Editing a nanobody against a bacterial DUF1232 protein

The target is a bacterial DUF1232 domain-containing protein: MTEQLELHPSGLSRSQFARLEEYMRAADSLALDELLNLTEGHLERASRIYQANRLNNVRLAAAIRDSIIAAASEWENLSMVARHWLAAAILYFAQADDQEPDFSSPIGFEDDAEVLNSCLRFAQLDELCLNPEDYDDV

The starting binder is a nanobody: EVQLVESGGGLVQTGDSLRLSCAASGSVSDIDIMAWFRQAPGKQRELVARVFSSGKKSYADFAKVRFTISRDTAKQTVYLQMSSLRPEDTAVYYCAVRFDKVTYWGQGTQVTVSS

The two are predicted to dock like this:
């Protein structure tokens, strides 16, 4: 049995974790409603771009949004530390990235899903974790 | 910036095995996702398999039994071991890696499986 004594999410690459830490600072100034609005906006952009080039995994992006909404319904039951990491994971998914956004890559949202899963496990919301394989029909 | 070098493709017979490799170089120390895709003539590029930094692997349905993905973290190299090859496996196989929110693609290596 893995005891939840870790101070941070695990199972991420160094670059994933470094960027997650950066987003944790950015998330401190955002309310949950703002994070959810960013999530919906990101999915809307992914959907629009998918119609144009069909390169991204919009089904996985929608599943990520659904897991974020489900985690938000448990928000008041989460520890402050778990909220901080989850908020960072939400920004990892939802914040615009002008270098090569998730919208142009078939494996971009898989990266976001793994980061979210790490933070969901840290929050003991394992039932909300995603398996990107379930969304491979494109 | 990441540079990818693929190798291991070729012409083989039905039932043969091949091992593809793709080495990532440049300013990388820890790649988030390494993956193989393929594109047959007249078809869309499709995922074959991927391996995450955690070591987790997943496969497209057609690949689950006959193909194995693996990575050598020290060399930042990903492999695709293909067994029991069939003519429908004929395609250009592409390496892809995800690092720091950027996806990099290899040039592709041709695999041709004859009857």
């Amino acid at each position: 049995m893995t005891e939840q004594l870790e101070l941070h999410p695990s199972g991420l690459s160094r670059s994933q974790f470094a960027r997650l830490e950066e987003y944790m600072r950015a998330a401190d100034s955002l309310a949950l409603d703002e994070l959810l609005n960013l999530t919906e906006g990101h999915l809307e952009r992914a959907s629009r771009i998918y119609q144009a080039n069909r390169l991204n995994n919009v089904r996985l992006a929608a599943a990520i949004r659904d897991s974020i909404i489900a985690a938000a319904s448990e928000w008041e039951n989460l520890s402050m530390v778990a909220r901080h990491w989850l908020a960072a994971a939400i920004l990892y998914f939802a914040q615009a990235d002008d270098q090569e956004p998730d919208f142009s890559s078939p494996i971009g949202f898989e990266d976001d899903a793994e980061v979210l899963n790490s933070c969901l496990r840290f929050a003991q919301l394992d039932e909300l974790c995603l398996n990107p394989e379930d969304y491979d029909d494109v | 910036e990441v540079q990818l070098v693929e190798s291991g493709g070729g012409l083989v017979q039905t039932g043969d095995s091949l091992r593809l490799s793709c080495a990532a170089s440049g300013s990388v120390s820890d790649i988030d996702i390494m993956a193989w895709f393929r594109q047959a003539p007249g078809k869309q590029r499709e995922l074959v398999a991927r391996v995450f930094s955690s070591g987790k692997k997943s496969y497209a349905d057609f690949a689950k039994v006959r193909f194995t993905i693996s990575r050598d973290t020290a060399k930042q190299t990903v492999y695709l071991q293909m067994s029991s090859l069939r003519p429908e496996d004929t395609a250009v196989y592409y390496c892809a890696v995800r690092f720091d929110k950027v996806t990099y693609w290899g040039q592709g290596t041709q695999v041709t499986v004859s009857s």

The site is largely helical and acidic, with target D102, E110, D111, D112 and E114 facing the binder. Target P106 and I107 offer a hydrophobic loop, while its S13, S15 and R19 form a polar patch. Residues are numbered sequentially along each chain.

All structures and changes in binding here are a model's predictions, not laboratory measurements. Each round edits the best binder so far, called the parent.

Round 1 makes S53A in CDR2, which outperforms the parent in silico. Alanine still rests against target S13 but gives up serine's hydrogen bond to that backbone, and binder D30 loses one to target R14. These bonds seem dispensable, though the gain is unexplained. The edit is kept.

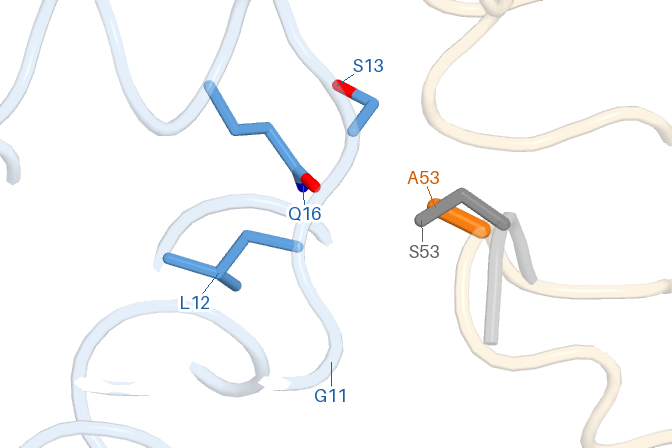
S53A near target G11, L12, S13 and Q16, with the old side chain gray, the new one orange and target residues blue. The close-ups each come from a single predicted structure, whose polar contacts are dashed; the text counts only contacts that most of the models share.

Round 2 pairs R50K in CDR2 with D100Q in CDR3, and the modelled interaction gets much weaker. Lysine retains the salt bridges to target E110 and D136, but neutral glutamine loses the one to target R19. That loss or lysine's shorter reach could be responsible. Both edits are dropped.

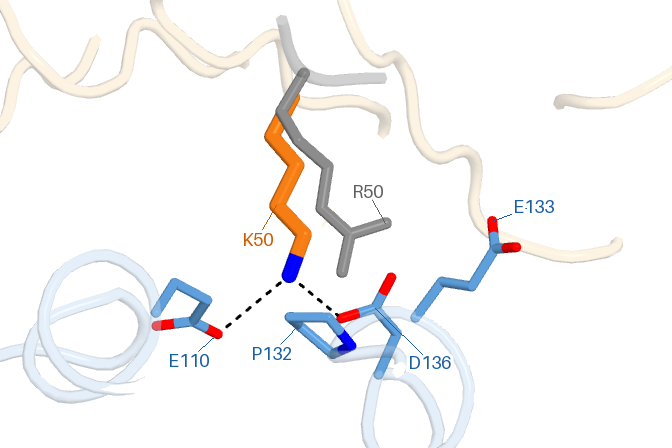
R50K near target E110, P132, E133 and D136.

In round 3, Y59K in CDR2 and K101W in CDR3 are predicted to diminish binding sharply. Binder Y59 only grazes target E133, whereas K101 bridges to target D102 and D112. The variant cannot be placed reliably, but a bulky, uncharged ring plausibly suits those acids poorly. The parent stays.

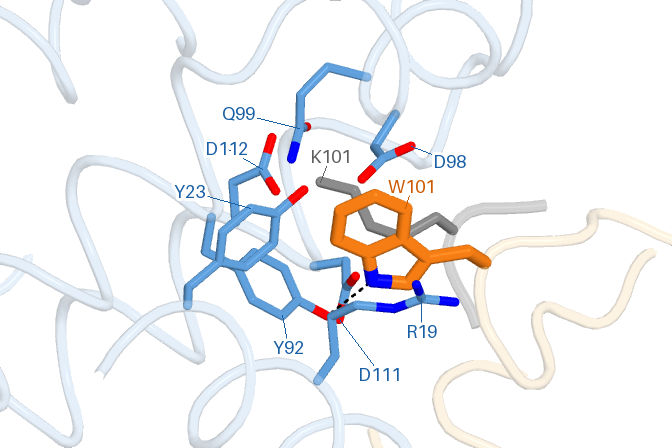
K101W near target R19, Y92, D111 and D112.

Round 4 tries F52K in CDR2, which underperforms badly in silico and is discarded. The ring lies against target E110, E114 and P132, while lysine forms salt bridges with target E110, E114 and E133. Even among acids, complementary charge apparently cannot replace a broad packing surface.

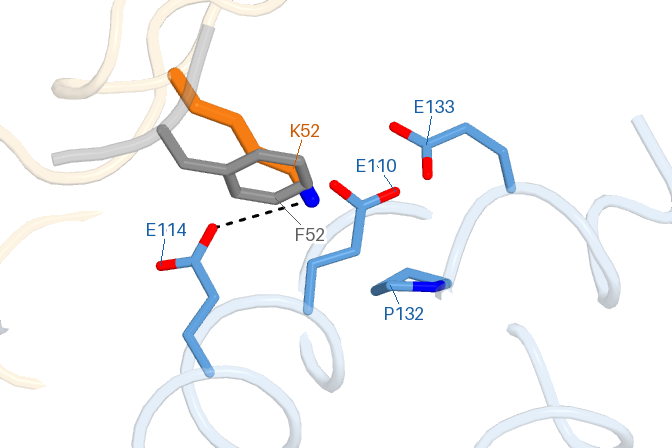
F52K beside target E110, E114, P132 and E133.

With T103I in CDR3, round 5 is far less likely to bind, by the model. Threonine hydrogen-bonds to target S105 and touches target I107. Isoleucine lacks the hydroxyl, a possible cause, although the new complex is too uncertain to confirm it. Threonine stays.

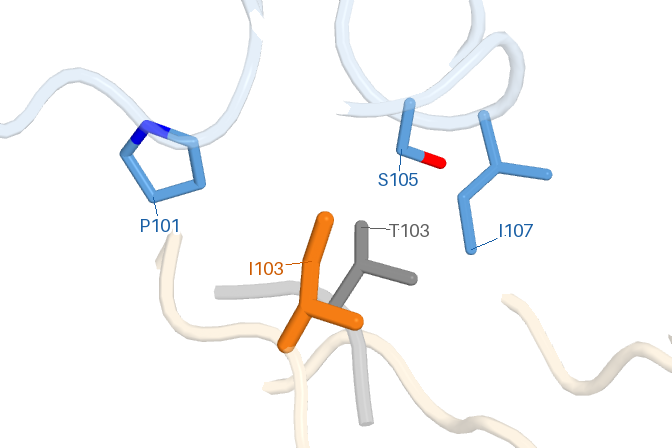
T103I beside target P101, S105 and I107.

Round 6 reverses a CDR3 charge with R98D, and the modelled interaction weakens. Arginine pairs with target D102 and D111 while lying along target I107 and G108. Aspartate still touches I107 but brings negative charge near D111, which probably repels it. The edit is dropped.

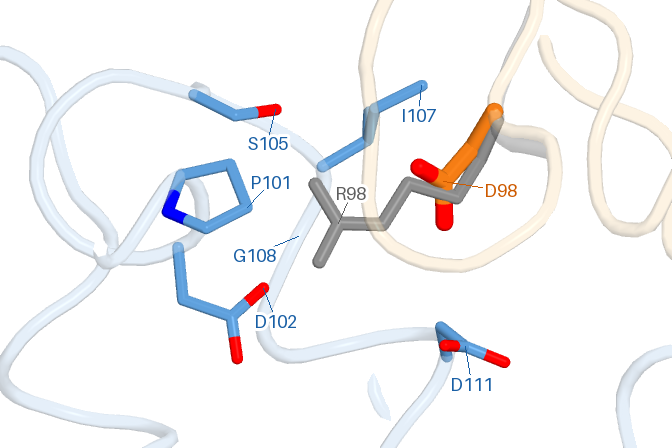
R98D near target D102, I107, G108 and D111.

Round 7 combines I31F in CDR1 with K101R in CDR3 and is predicted to boost binding. Either residue at binder position 31 only brushes target S13. Arginine preserves lysine's contacts with target R19, Y92, D102 and D112 and adds a salt bridge to D111. Its broad charged group may span this acidic cluster better, but neither edit is tested alone. Both carry forward.

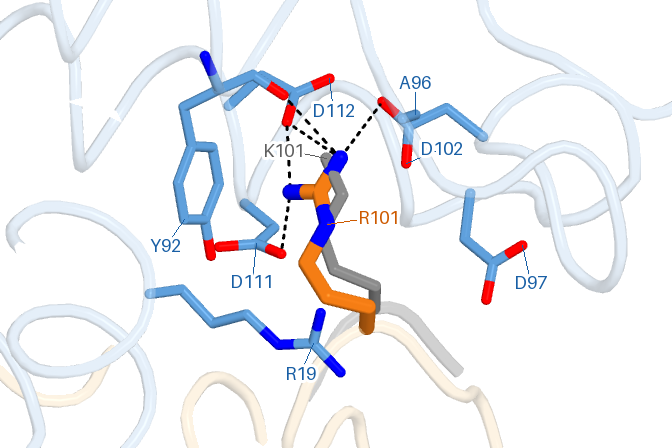
K101R near target R19, Y92, D102, D111 and D112.

Round 8 makes R98F and R101K in CDR3, leaving predicted binding about the same. Phenylalanine gives up arginine's salt bridges but still covers target I107, G108 and D111, and lysine reaches target D102, D111 and D112. Packing may therefore be much of what position 98 supplies. The parent is retained.

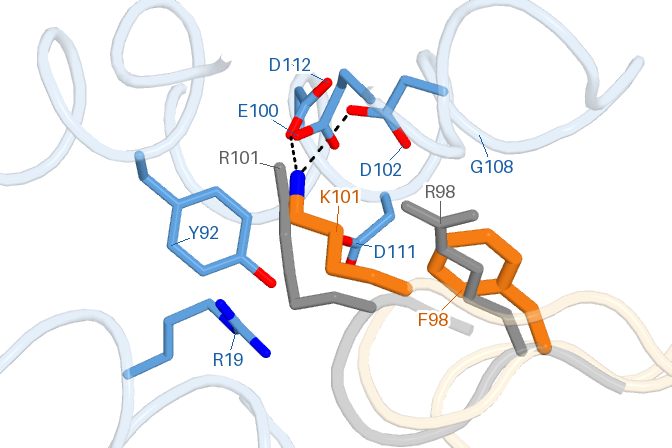
R98F and R101K near target Y92, D102, G108, D111 and D112.

In round 9, D30L in CDR1 with R98Q in CDR3 underperforms in silico. Leucine trades a hydrogen bond to the backbone of target R14 for contact with target S13. Glutamine keeps neither arginine's salt bridges nor its close packing, which may account for the decline. Neither edit is kept.

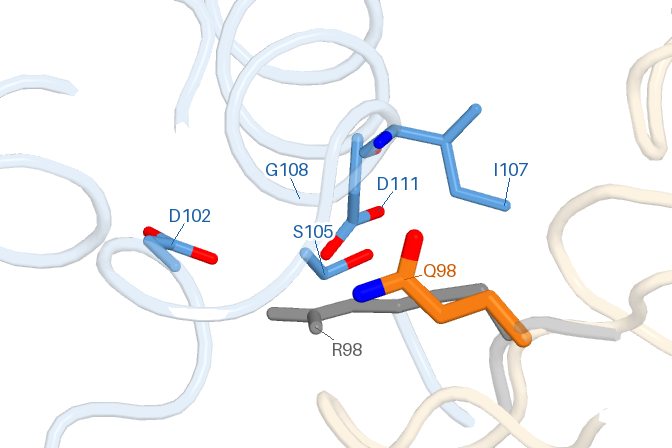
R98Q near target D102, I107, G108 and D111.

Round 10 brings Y59F in CDR2 and R101Y in CDR3, and the model finds binding far less likely. In the parent, binder Y59 has a backbone hydrogen bond to target E133, and R101 engages target D102, D111 and D112. No dependable structure emerges, but as in round 3, losing the charge at 101 is a reasonable suspect. The parent stands.

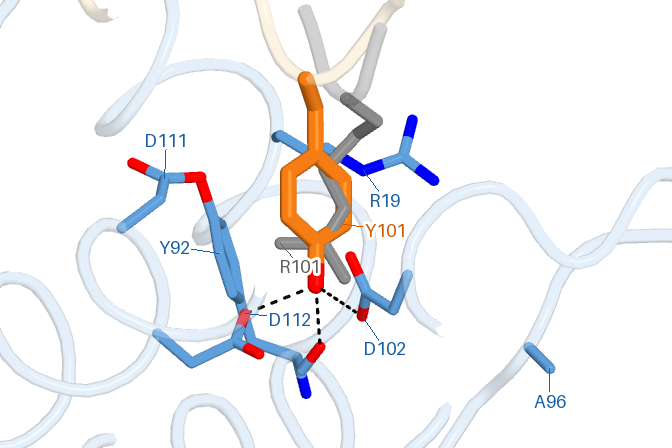
R101Y near target R19, Y92, D102, D111 and D112.

Round 11 makes V102Q and T103D in CDR3, and the modelled interaction gets stronger. Glutamine just reaches target Q99, where valine has no consistent contact. Aspartate keeps the hydrogen bond to target S105 and loses threonine's packing against target I107. A carboxylate may accept that bond better, though either edit could contribute. Both join the parent.

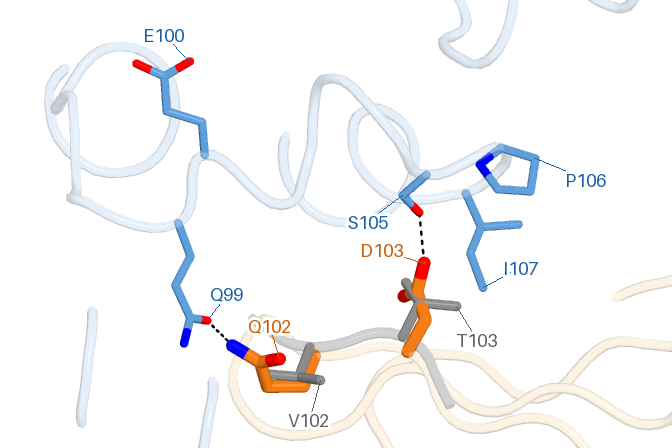
V102Q and T103D near target Q99, S105, P106 and I107.

Round 12 tests D103S in CDR3, which is predicted to diminish binding. Serine also hydrogen-bonds to target S105, so merely having the bond does not explain the difference. Aspartate's charge or geometry may matter, and it stays.

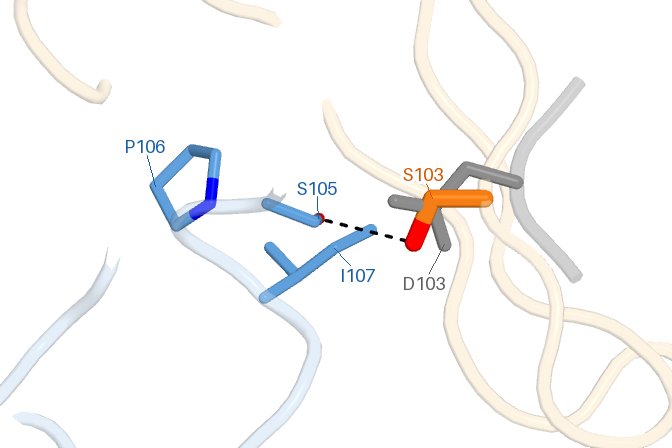
D103S beside target S105, P106 and I107.

In round 13, the CDR1 edits F31Y and D32T underperform in silico and are dropped. Both rings at 31 only skim target S13. Threonine removes a negative charge near target D111, but the hydrogen bond to target S15 goes, as does binder R101's bridge to D111. Relieving an apparent repulsion may cost more than it returns.

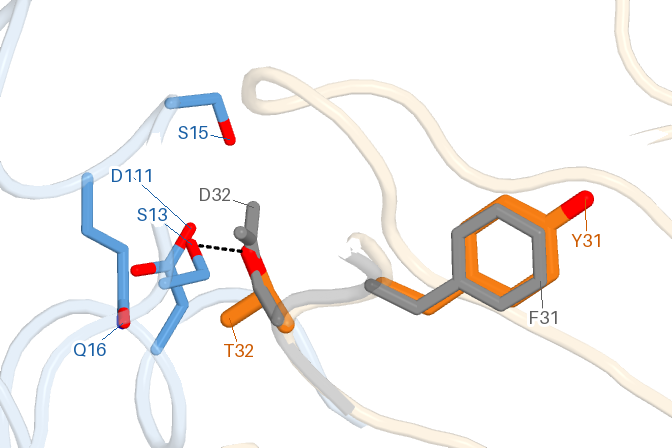
F31Y and D32T near target S13, S15, Q16 and D111.

Round 14 pairs I33R in CDR1 with S54T in CDR2, and the modelled interaction weakens greatly. Isoleucine fits against target I107, E110 and D111, and serine meets target G11 backbone to backbone. Larger residues might crowd either spot, but the variant's placement is uncertain. The parent is unchanged.

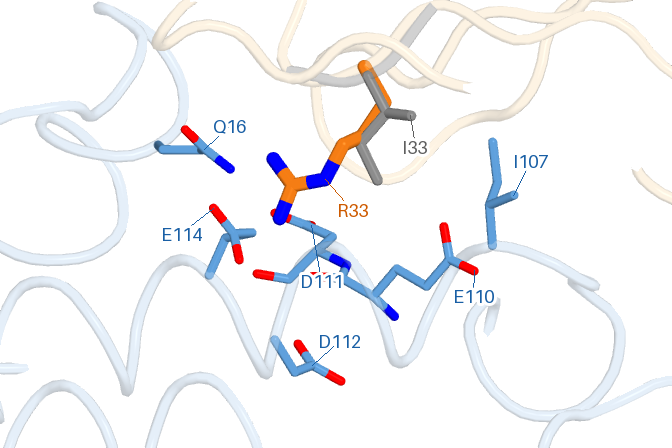
I33R laid onto the parent's pose, near target I107, E110, D111 and E114.

With R50N in CDR2 and R98Y in CDR3, round 15 is much less likely to bind, by the model. Asparagine replaces salt bridges to target E110 and D136 with a hydrogen bond to E110. Tyrosine keeps the packing at 98 and hydrogen-bonds to target D102, but the binder shifts. Removing both positive charges probably costs too much on this acidic surface, and both arginines stay.

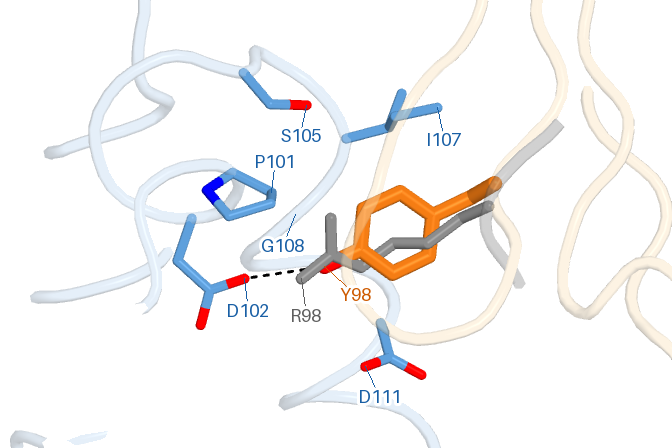
R98Y near target D102, I107, G108 and D111.

Round 16 combines R98F and D103N in CDR3 and underperforms heavily in silico. Phenylalanine again keeps the packing without the bridges to target D102 and D111, and asparagine still bonds to target S105. Since round 8 tolerates R98F, the cause may be losing binder D103 or the different surrounding edits. Both are discarded.

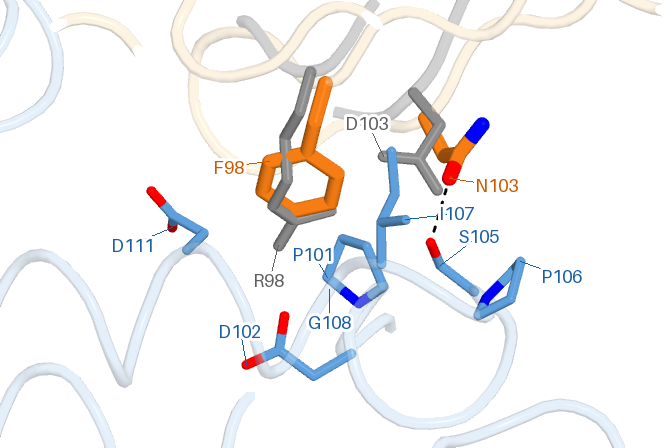
R98F and D103N near target D102, S105, I107 and D111.

In round 17, R50K and K56H in CDR2 are predicted to diminish binding greatly. Lysine at 50 still bridges to target E110 and D136, while the shorter, mostly neutral histidine loses the link to target E114. That loss is a plausible cause, but both designs containing R50K fare poorly, so it may share the blame. The parent stays.

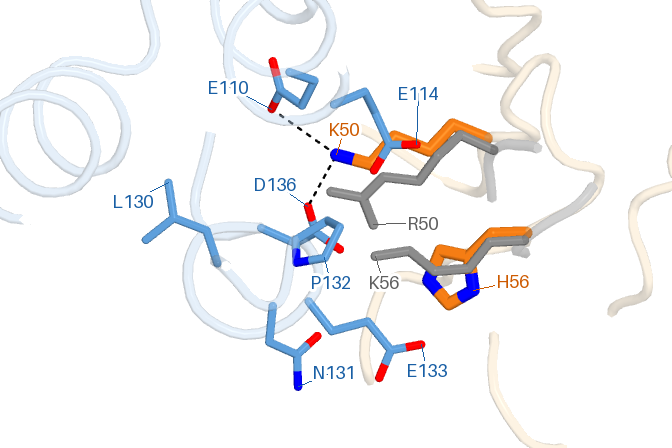
R50K and K56H near target E110, E114, E133 and D136.

Round 18 makes F31L in CDR1, and the modelled interaction gets weaker. Both side chains have only glancing contact with target S13, so the contacts do not explain the preference. Phenylalanine is retained.

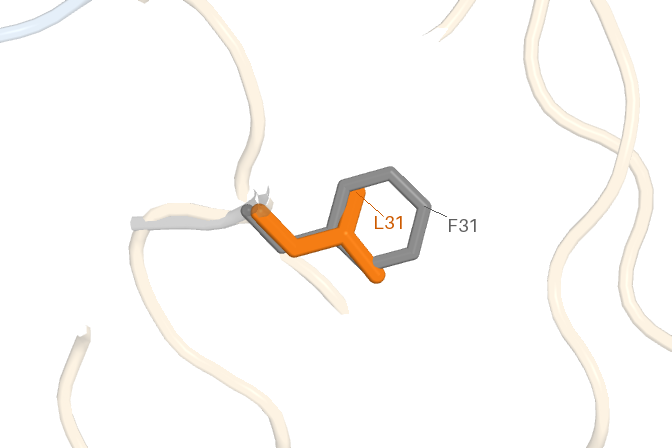
F31L, with no target residue close enough to be drawn.

The best design is the parent from round 11, carrying I31F, S53A, K101R, V102Q and T103D. It far outperforms the starting nanobody in silico, and its interface is predicted with confidence.

Its sequence is: EVQLVESGGGLVQTGDSLRLSCAASGSVSDFDIMAWFRQAPGKQRELVARVFASGKKSYADFAKVRFTISRDTAKQTVYLQMSSLRPEDTAVYYCAVRFDRQDYWGQGTQVTVSS

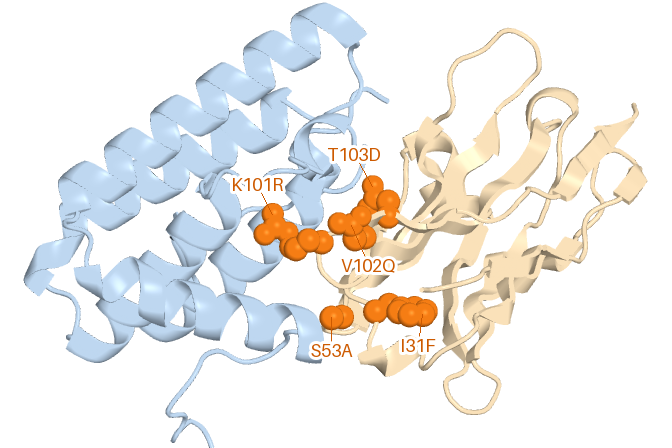
The final complex, with the target pale blue, the binder pale orange and side chains that differ from the start as orange spheres.

The predictions favor a binder that meets this target's acids with long, positive side chains: R101 for target D102, D111 and D112, R50 for target E110 and D136, and K56 for target E114. Binder position 98 appears to need bulk against target I107 and G108. Arginine supplies that along with charge, while phenylalanine is tolerated in only one combination.

Around these charges, the favored design packs with binder I33, F37, F52 and W105, and has a small alanine at 53. Its aspartates serve particular partners: D32 for target S13 and S15, D100 for target R19, and D103 for target S105. Phenylalanine is preferred to leucine at 31, for no evident reason.

The predictions argue against an acid at binder position 98, lysine at 52, and isoleucine or serine at 103. Less certainly, because the edits come in pairs, they also disfavor aromatic rings at 101 and replacing R50. An added salt bridge is no guarantee of better predicted binding when it comes at the cost of packing.